User: How does a nanobody grip a mostly helical surface where greasy side chains lie among amides and positive charges? The target is a bacterial methylated-DNA-[protein]-cysteine S-methyltransferase DNA binding domain-containing protein.

Target sequence: MKSINSRSTPLVYQFLLQIPKGKVVTYGMIAKQIGCKSARLIGNILHQNPNPQKFPCYKVVNAEGKIAINYAYGGKKEQIKRLKKDGIEVKNDKVNLKKYLWTPKM

Starting nanobody: EVQLVESGGGLVQPGGSLTLSCAASGSISSNGFMAWYRQAPGKKRELVAGIIGDVPIDYMDSVKGRFTISRDNAKNSVYLQMNSLRAEDTAVYYCAALRLGPGPYEYWGQGTLVTVSS

In silico complex, binder last:
């Protein structure tokens, strides 16, 4: 990152670190949590992850639990690998949201 | 409530070093974003370095290789090691934090003055 001129970028990565082991969130949930109405902006921010080993962007799925088609760090296969390592099952490119969706207290 | 208290500023010669400290109290998590900003007279406040958790995520180009941001989660503190200081580094340095949740997203300290002068 050349500059942190927007609060959205640090807030997104700060939120990712709060996601418990074995849980996922959706782009829309992140958008809501940081006060942003653009799920597309969230996706763009996550695509430019400054440290994917530390900031778990692999835990973000769409509203139906579908993993990213163009996950930046090795595509769909790498996102599935990281989800499985975190104890999250992936079937047919989807995560069971009833089992794995995190609902942070507010 | 979050409170940020900076310390470590002072007068230093060009080429010298200083360590700035920022002690945080209140509800700033160890995973939160904290940063150092600076403002020189007549200039806009600018980001110097940021950190999320223990991961540095940005350095302003002119300080890369000279400044290091770090964090001590046990002390809820963030540091800025400033080496090879130059006259253009003269500024008031501010510690800042962002948090998620109700209320203000931004918290700022009162600043600590760094003067680099021969």
């Amino acid at each position: 990152m050349k500059s942190i001129n927007s609060r959205s970028t640090p807030l997104v990565y700060q939120f990712l670190l709060q996601i418990p082991k074995g849980k996922v969130v959706t782009y829309g949930m992140i958008a809501k949590q940081i006060g942003c109405k653009s799920a597309r902006l969230i996706g763009n921010i996550l695509h430019q992850n400054p440290n994917p080993q530390k900031f778990p962007c692999y835990k973000v799925v769409n509203a139906e639990g579908k993993i990213a088609i163009n996950y930046a760090y090795g595509g769909k296969k790498e996102q599935i690998k990281r989800l499985k390592k975190d104890g999250i099952e992936v079937k047919n490119d989807k995560v069971n949201l009833k089992k794995y969706l995190w609902t942070p207290k507010m | 409530e979050v409170q940020l208290v900076e310390s470590g500023g002072g007068l230093v010669q060009p080429g010298g070093s200083l360590t700035l400290s920022c002690a945080a109290s209140g509800s700033i998590s160890s995973n939160g974003f904290m940063a150092w900003y600076r403002q020189a007279p007549g200039k806009k406040r600018e980001l110097v370095a940021g950190i999320i958790g223990d991961v540095p995520i940005d350095y302003m180009d002119s300080v890369k290789g000279r400044f290091t941001i770090s964090r001590d989660n046990a002390k809820n503190s963030v540091y800025l090691q400033m080496n090879s200081l130059r006259a253009e580094d003269t500024a008031v340095y501010y510690c800042a934090a962002l948090r998620l949740g109700p209320g203000p997203y931004e918290y700022w300290g009162q600043g600590t003055l760094v003067t680099v002068s021969s």

Model: It has to cover nonpolar surface while leaving polar groups access to water or a bonding partner. All structures and changes in binding here are computed, and none is measured. Numbering runs sequentially along each chain, without an antibody scheme. Every mutation is in the nanobody, and each mutant is compared with the baseline, the best design so far.

User: What happens with Asp54 to Leu and Leu100 to Ser?

Model: Predicted affinity is lower. In the baseline, Asp54 in CDR2 forms a salt bridge with target Lys54, and Leu100 in CDR3 rests against target Leu11 and Phe15. The mutant cannot be placed reliably, but losing either the charge or the greasy side chain could be responsible.

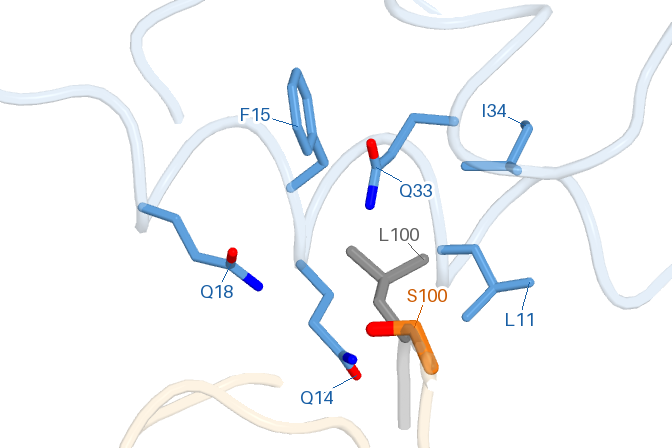
Leu100 to Ser near target Leu11 and Phe15, with the old side chain gray, the new one orange and target residues blue. Throughout, dashed lines are the polar contacts of just the one model drawn; some don't hold up in repeat predictions, and the text doesn't count them.

User: And Ile52 to Thr, Leu100 to Phe and Tyr105 to Phe?

Model: This mutant underperforms badly in silico, and its position is uncertain. Ile52 in CDR2 normally meets target Pro10, Tyr13 and Phe55, a patch that probably suits polar threonine less well. Tyr105 has no stable contact to lose, but the ring at 100 may also contribute.

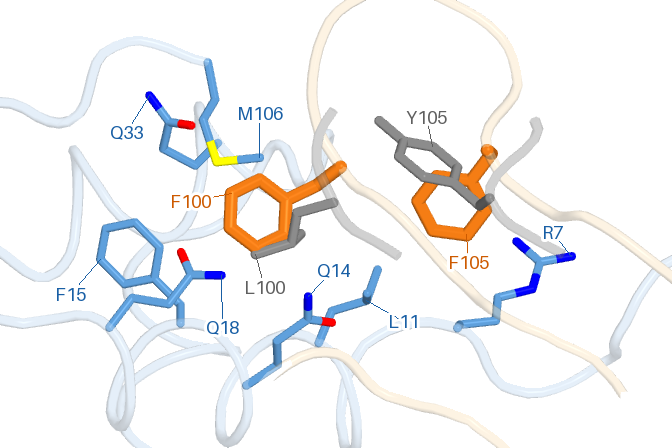
Leu100 to Phe and Tyr105 to Phe, with target Arg7, Leu11 and Phe15.

User: What about Asp54 to Glu, Leu98 to Ile and Glu106 to Ala?

Model: These are expected to reduce affinity sharply. In the baseline's CDR3, Leu98 touches target Pro10 and Leu11 and hydrogen-bonds through its backbone to target Gln14, while Glu106 pairs with target Arg7. Alanine cannot keep that salt bridge, though without a dependable structure the blame stays unassigned.

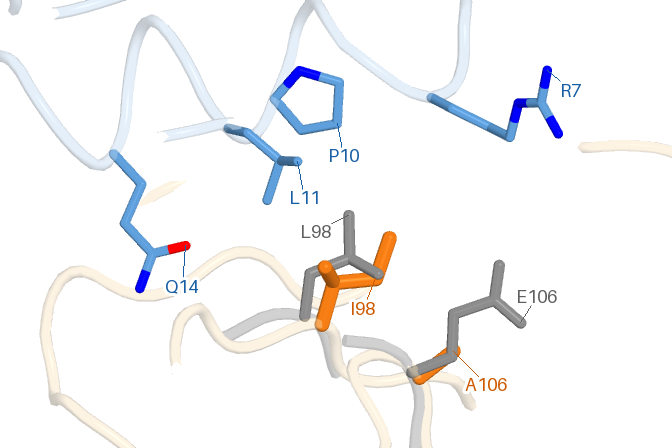
Leu98 to Ile and Glu106 to Ala, with target Arg7, Pro10, Leu11 and Gln14.

User: How do Phe33 to Val, Ile52 to Leu and Leu100 to Phe fare?

Model: Predicted affinity is far lower, with no clear binding arrangement. Phe33 in CDR1 and Ile52 both lie against target Pro10 in the baseline. All the replacements are hydrophobic, which suggests that shape matters as well as greasiness.

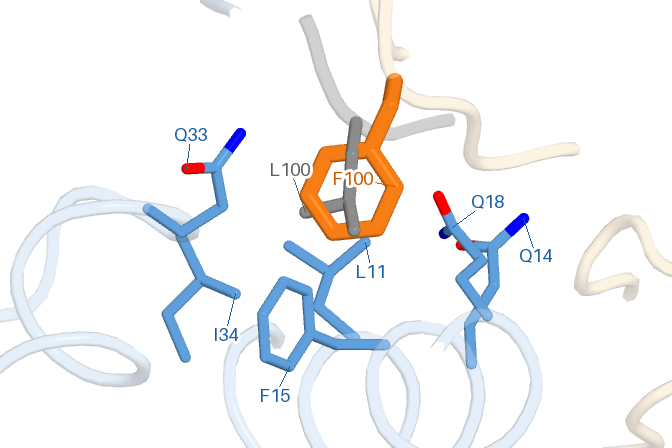
Leu100 to Phe, with target Leu11, Phe15 and Ile34.

User: What do Ile57 to Tyr and Arg99 to Ile do?

Model: The mutant outperforms in silico and becomes the baseline. Ile57 in CDR2 only grazes target Pro50, whereas tyrosine settles against target Thr9 and Pro50. Position 99 just brushes target Gln14 before and after, but Leu100 gains a backbone hydrogen bond to that glutamine as Phe33 loses one. Either the added packing or a subtly reshaped CDR3 could explain the gain.

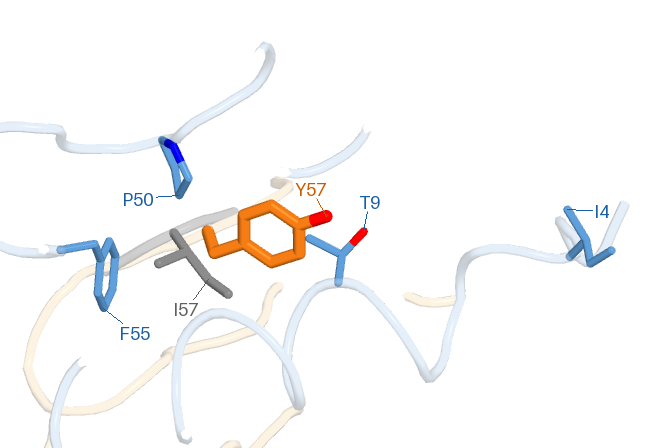
Ile57 to Tyr, with target Thr9 and Pro50.

User: And Asn31 to Gly, Gly32 to Ile and Tyr57 to Asn?

Model: Predicted affinity is much lower. In the baseline's CDR1, Asn31 contacts target Leu17 and Gly32 skims target Gln14. The mutant's contacts are unresolved, but bulk at 32 might crowd the loop, while the smaller residues at 31 and 57 might surrender packing.

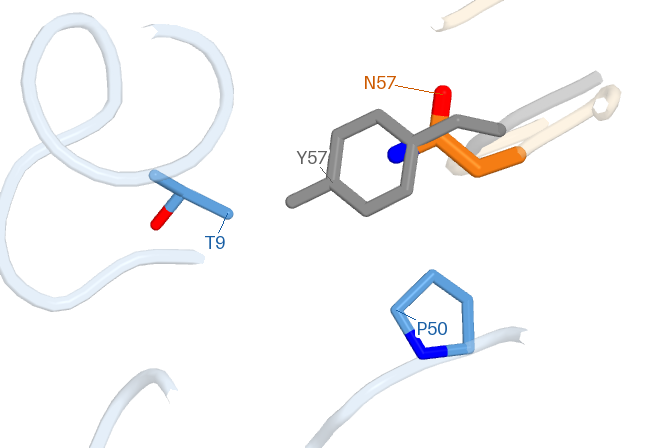
Tyr57 to Asn, with target Thr9 and Pro50.

User: What about Phe33 to Tyr with Tyr57 to Ile?

Model: Predicted affinity is about the same, so the baseline stays. Either ring at 33 covers target Pro10. Ile57 gives up target Thr9, keeps Pro50 and adds Pro10 and Phe55, while the nanobody's Asp54 loses its salt bridge. These changes may roughly cancel.

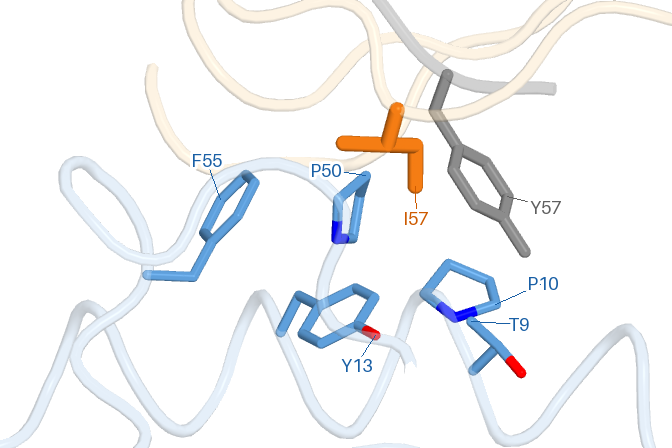
Tyr57 to Ile, with target Thr9, Pro10, Pro50 and Phe55.

User: What follows from Asn31 to Asp, Gly32 to Lys and Asp54 to Gly?

Model: They are expected to reduce affinity greatly, and no trustworthy pose emerges. New charges arrive where CDR1 meets target Leu17 and Gln14, and the acidic partner of target Lys54 disappears. Any of these could be costly.

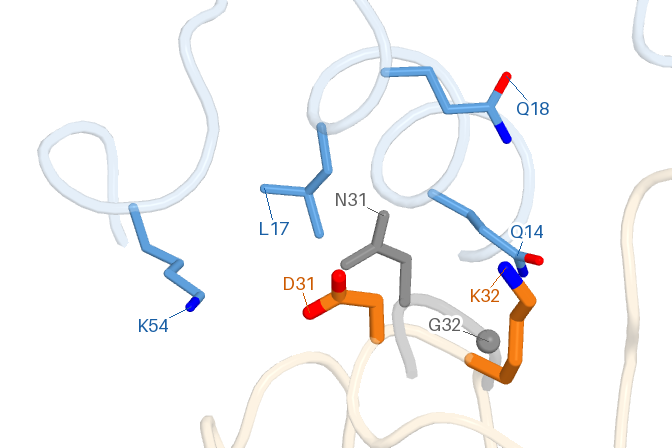
Asn31 to Asp and Gly32 to Lys, with target Gln14, Leu17 and Lys54.

User: And Phe33 to Lys alone?

Model: It underperforms severely in silico, and here a single mutation is responsible. Lysine's placement is uncertain, but a flexible, charged chain is probably a poor substitute for a flat aromatic face against target Pro10.

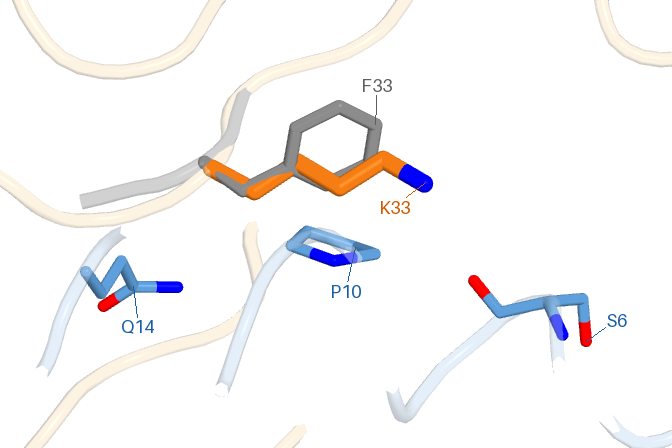
Phe33 to Lys, overlaid on the baseline pose, with target Ser6, Pro10 and Gln14.

User: How about Leu98 to Thr with Leu100 to Phe?

Model: Predicted affinity is far lower. In this baseline, Leu98 contacts target Arg7 and Leu11, and Leu100 nestles among target Leu11, Gln14, Phe15 and Ile34. The new geometry is unclear; threonine may be too small and polar, or phenylalanine too bulky. Phe100 recurs in poor mutants, but always with other mutations.

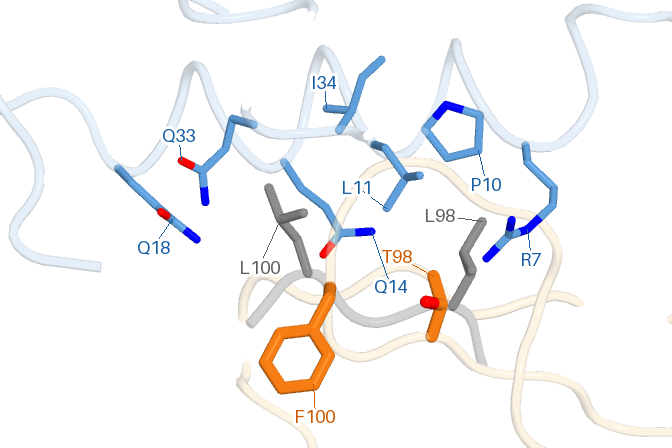
Leu98 to Thr and Leu100 to Phe, overlaid on the baseline pose, with target Arg7, Leu11 and Gln14.

User: What of Val55 to Ile, Tyr57 to Ile and Leu100 to Pro?

Model: This mutant underperforms heavily in silico and has no well-defined pose. Val55 in CDR2 normally fits against target Asn51, Lys54 and Phe55, where isoleucine may be cramped. Proline restricts the backbone and lacks an amide hydrogen, so it could disturb the bond from position 100 to target Gln14.

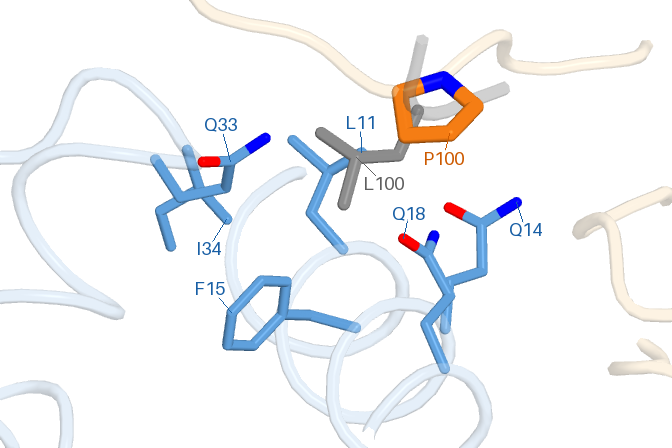
Leu100 to Pro, with target Leu11, Gln14 and Phe15.

User: And Ile52 to Val with Val55 to Asp?

Model: The pair is expected to reduce affinity steeply. Both original residues lean on target Phe55. Shortening one and charging the other plausibly weakens that nonpolar cluster despite the nearby target Lys54, although the new contacts cannot be established.

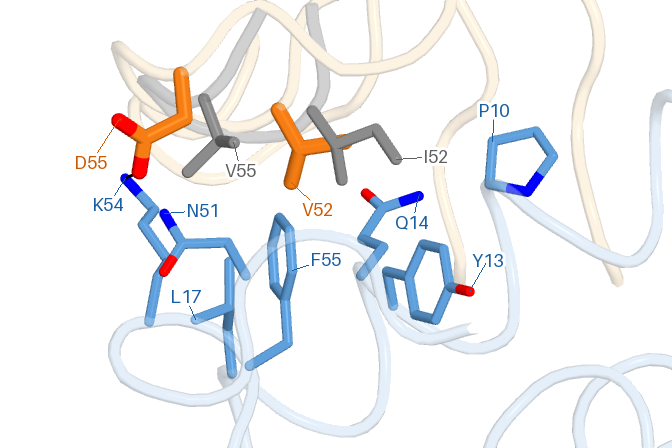
Ile52 to Val and Val55 to Asp, with target Tyr13, Lys54 and Phe55.

User: What happens with Tyr57 to Ile, Asp58 to Glu and Tyr105 to Lys?

Model: Predicted affinity is higher, and all three enter the baseline. Ile57 keeps target Pro50 and trades Thr9 for Phe55. Ile52 picks up target Gln14, while Asp54 loses its salt bridge. Positions 58 and 105 make no lasting target contact before or after, so the contacts do not fully explain the gain.

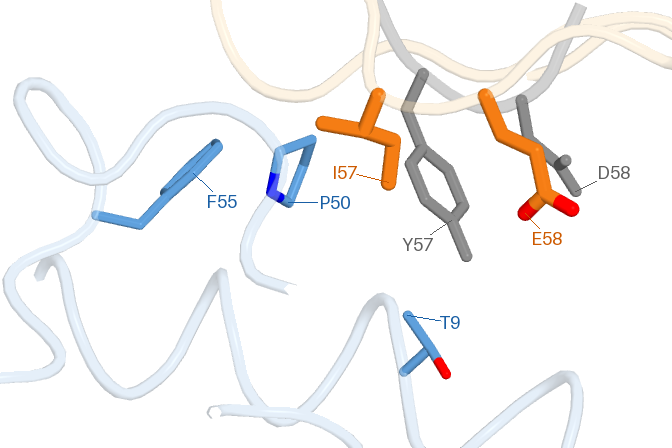
Tyr57 to Ile and Asp58 to Glu, with target Thr9, Pro50 and Phe55.

User: And Pro104 to Ile alone?

Model: It is expected to enhance affinity and is carried forward. Proline at this CDR3 position touches target Leu11; isoleucine also reaches target Ile34. Elsewhere, Ile57 gains target Pro10, and the Leu100 backbone gains a hydrogen bond to target Gln18. Wider hydrophobic coverage and a less constrained loop may both help.

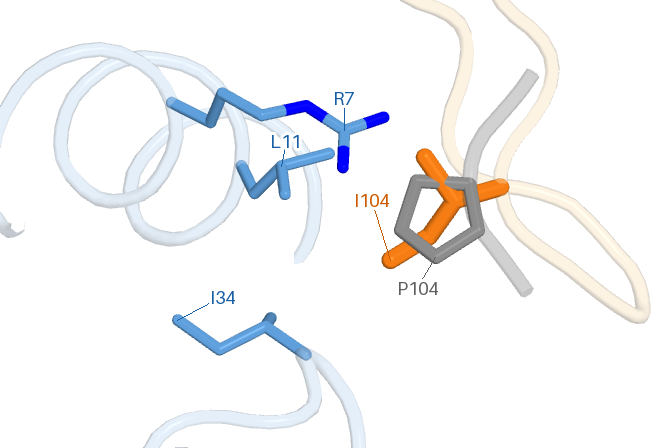
Pro104 to Ile, with target Arg7, Leu11 and Ile34.

User: What does Phe33 to Tyr do by itself?

Model: Predicted affinity is essentially unchanged, and the baseline keeps Phe33. Tyrosine still sits on target Pro10, and Asn31 gains a hydrogen bond to target Lys54 without evident benefit. The ring appears to be what matters, with the hydroxyl tolerated.

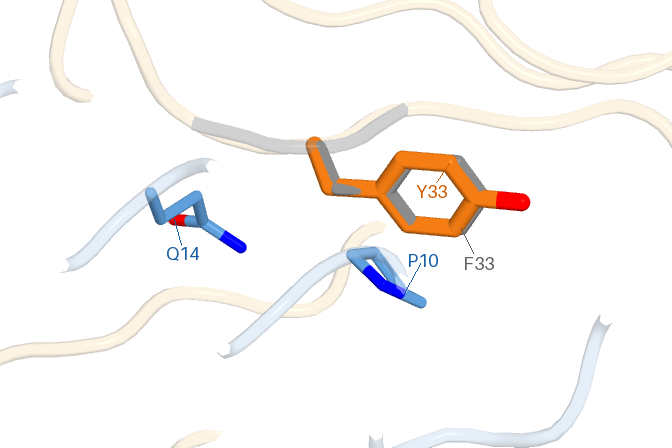
Phe33 to Tyr, with target Pro10 and Gln14.

User: And Phe33 to Tyr together with Val55 to Ile and Ile104 to Ala?

Model: That mutant underperforms by a wide margin in silico. Positions 33 and 55 keep their partners, but Ala104 no longer reaches target Ile34. The nanobody shifts, bringing Tyr37, Leu98 and Glu106 against target Ile4, while Ile57 leaves target Pro10 and Leu100 loses its bond to target Gln18. Since Tyr33 alone is neutral, suspicion falls on the other two mutations.

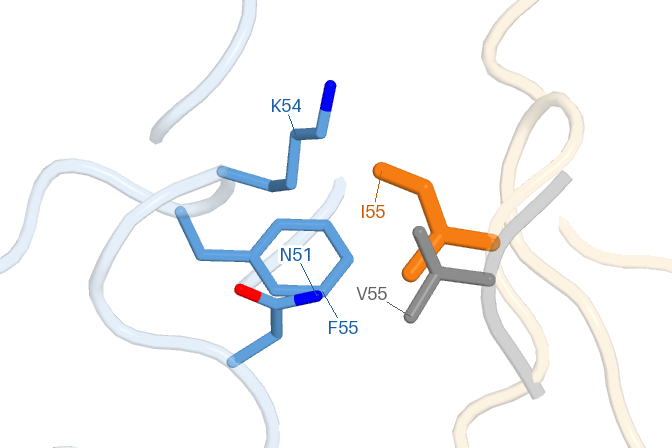
Val55 to Ile, with target Asn51, Lys54 and Phe55.

User: How do Gly32 to Asp and Ile104 to Leu fare?

Model: Predicted affinity is lower. Position 32 still only skims target Gln14, and Leu104 retains target Leu11 but misses Ile34. Leu98 also loses target Leu11, and Leu100 its backbone bond to target Gln14. New contacts from Asn31 to target Lys54 and from Ile57 to target Tyr13 apparently do not compensate. Branching at 104 may matter, though Asp32 could contribute.

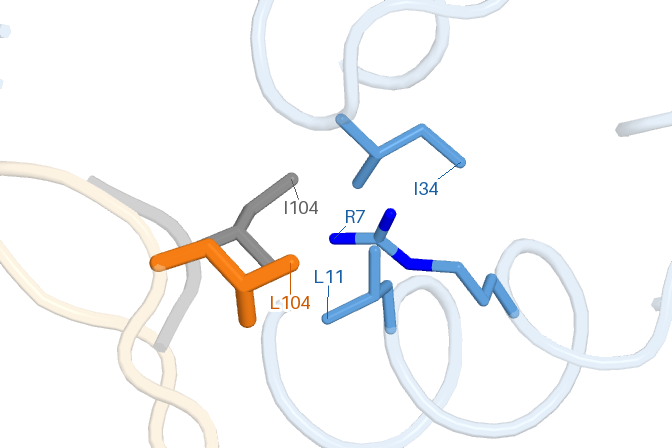
Ile104 to Leu, with target Arg7, Leu11 and Ile34.

User: What about Ile52 to Phe and Pro102 to Met?

Model: They are expected to reduce affinity strongly. Phe52 touches target Tyr13, Gln14 and Phe55 but loses Pro10. Its neighbors Val55 and Ile57 both lose target Phe55, and Val55 also loses target Asn51, as though the ring wedges CDR2 away. In CDR3, Met102 gives up proline's faint contact with target Met106.

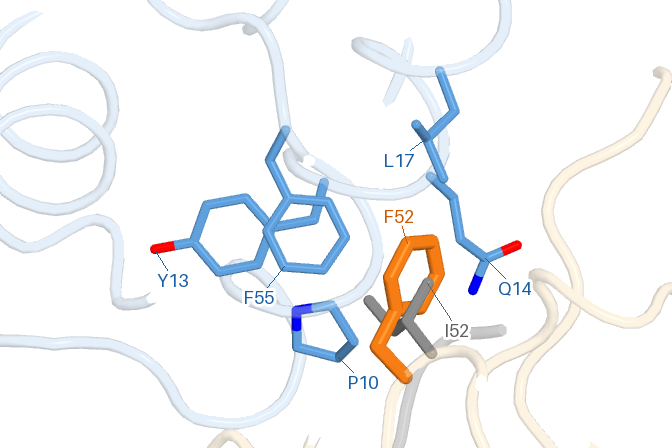
Ile52 to Phe, with target Pro10, Tyr13 and Phe55.

User: And Phe33 to Met, Ile57 to Met and Ile104 to Ala?

Model: Predicted affinity is much lower. Met33 stays on target Pro10, which Leu98 now touches too, while Met57 exchanges that proline for target Tyr13. Ala104 again misses target Ile34, and Leu100 again loses its bond to target Gln18. The repetition implicates alanine without clearing the methionines.

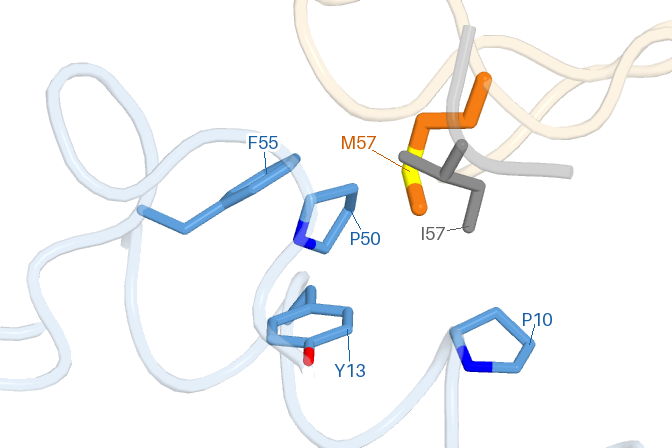
Ile57 to Met, with target Pro10, Tyr13, Pro50 and Phe55.

User: Which design is best overall?

Model: It is the baseline carrying Asp58 to Glu, Arg99 to Ile, Pro104 to Ile and Tyr105 to Lys, with position 57 back at isoleucine. Its predicted affinity is far higher than the starting nanobody's, and its interface is modelled with confidence.

Final nanobody: EVQLVESGGGLVQPGGSLTLSCAASGSISSNGFMAWYRQAPGKKRELVAGIIGDVPIEYMDSVKGRFTISRDNAKNSVYLQMNSLRAEDTAVYYCAALILGPGIKEYWGQGTLVTVSS

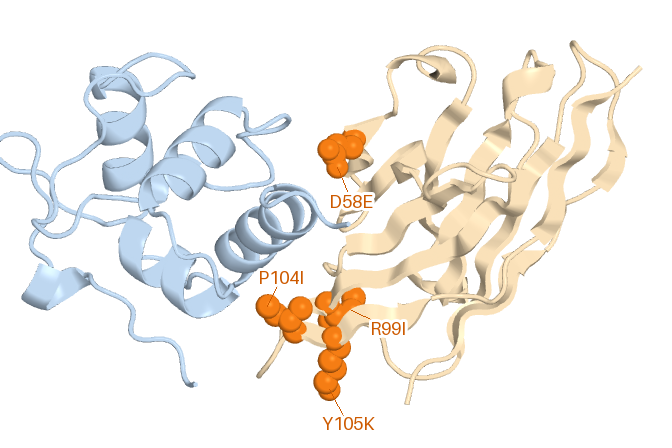
The final complex, with the target pale blue, the nanobody pale orange and side chains that differ from the start as orange spheres.

User: So what does this target want from a binder?

Model: The predictions favor closely fitted hydrophobic side chains on two patches. On one, an aromatic ring at 33 covers target Pro10, while Ile52, Val55 and Ile57 gather around target Phe55. On the other, Leu98, Leu100 and Ile104 surround target Leu11, with Ile104 extending to target Ile34. Single mutations support the choices at 33 and 104; the rest are inferred from combinations.

The favored design also offers CDR3 backbone hydrogen bonds to target Gln14 and Gln18, rests Asn31 on target Leu17 and pairs Glu106 with target Arg7, whereas the salt bridge to target Lys54 appears dispensable. The predictions argue against lysine at 33 and, less directly, against replacing Gly32, shrinking Ile104, putting rings at 52 or 100, or placing polar side chains in either hydrophobic cluster.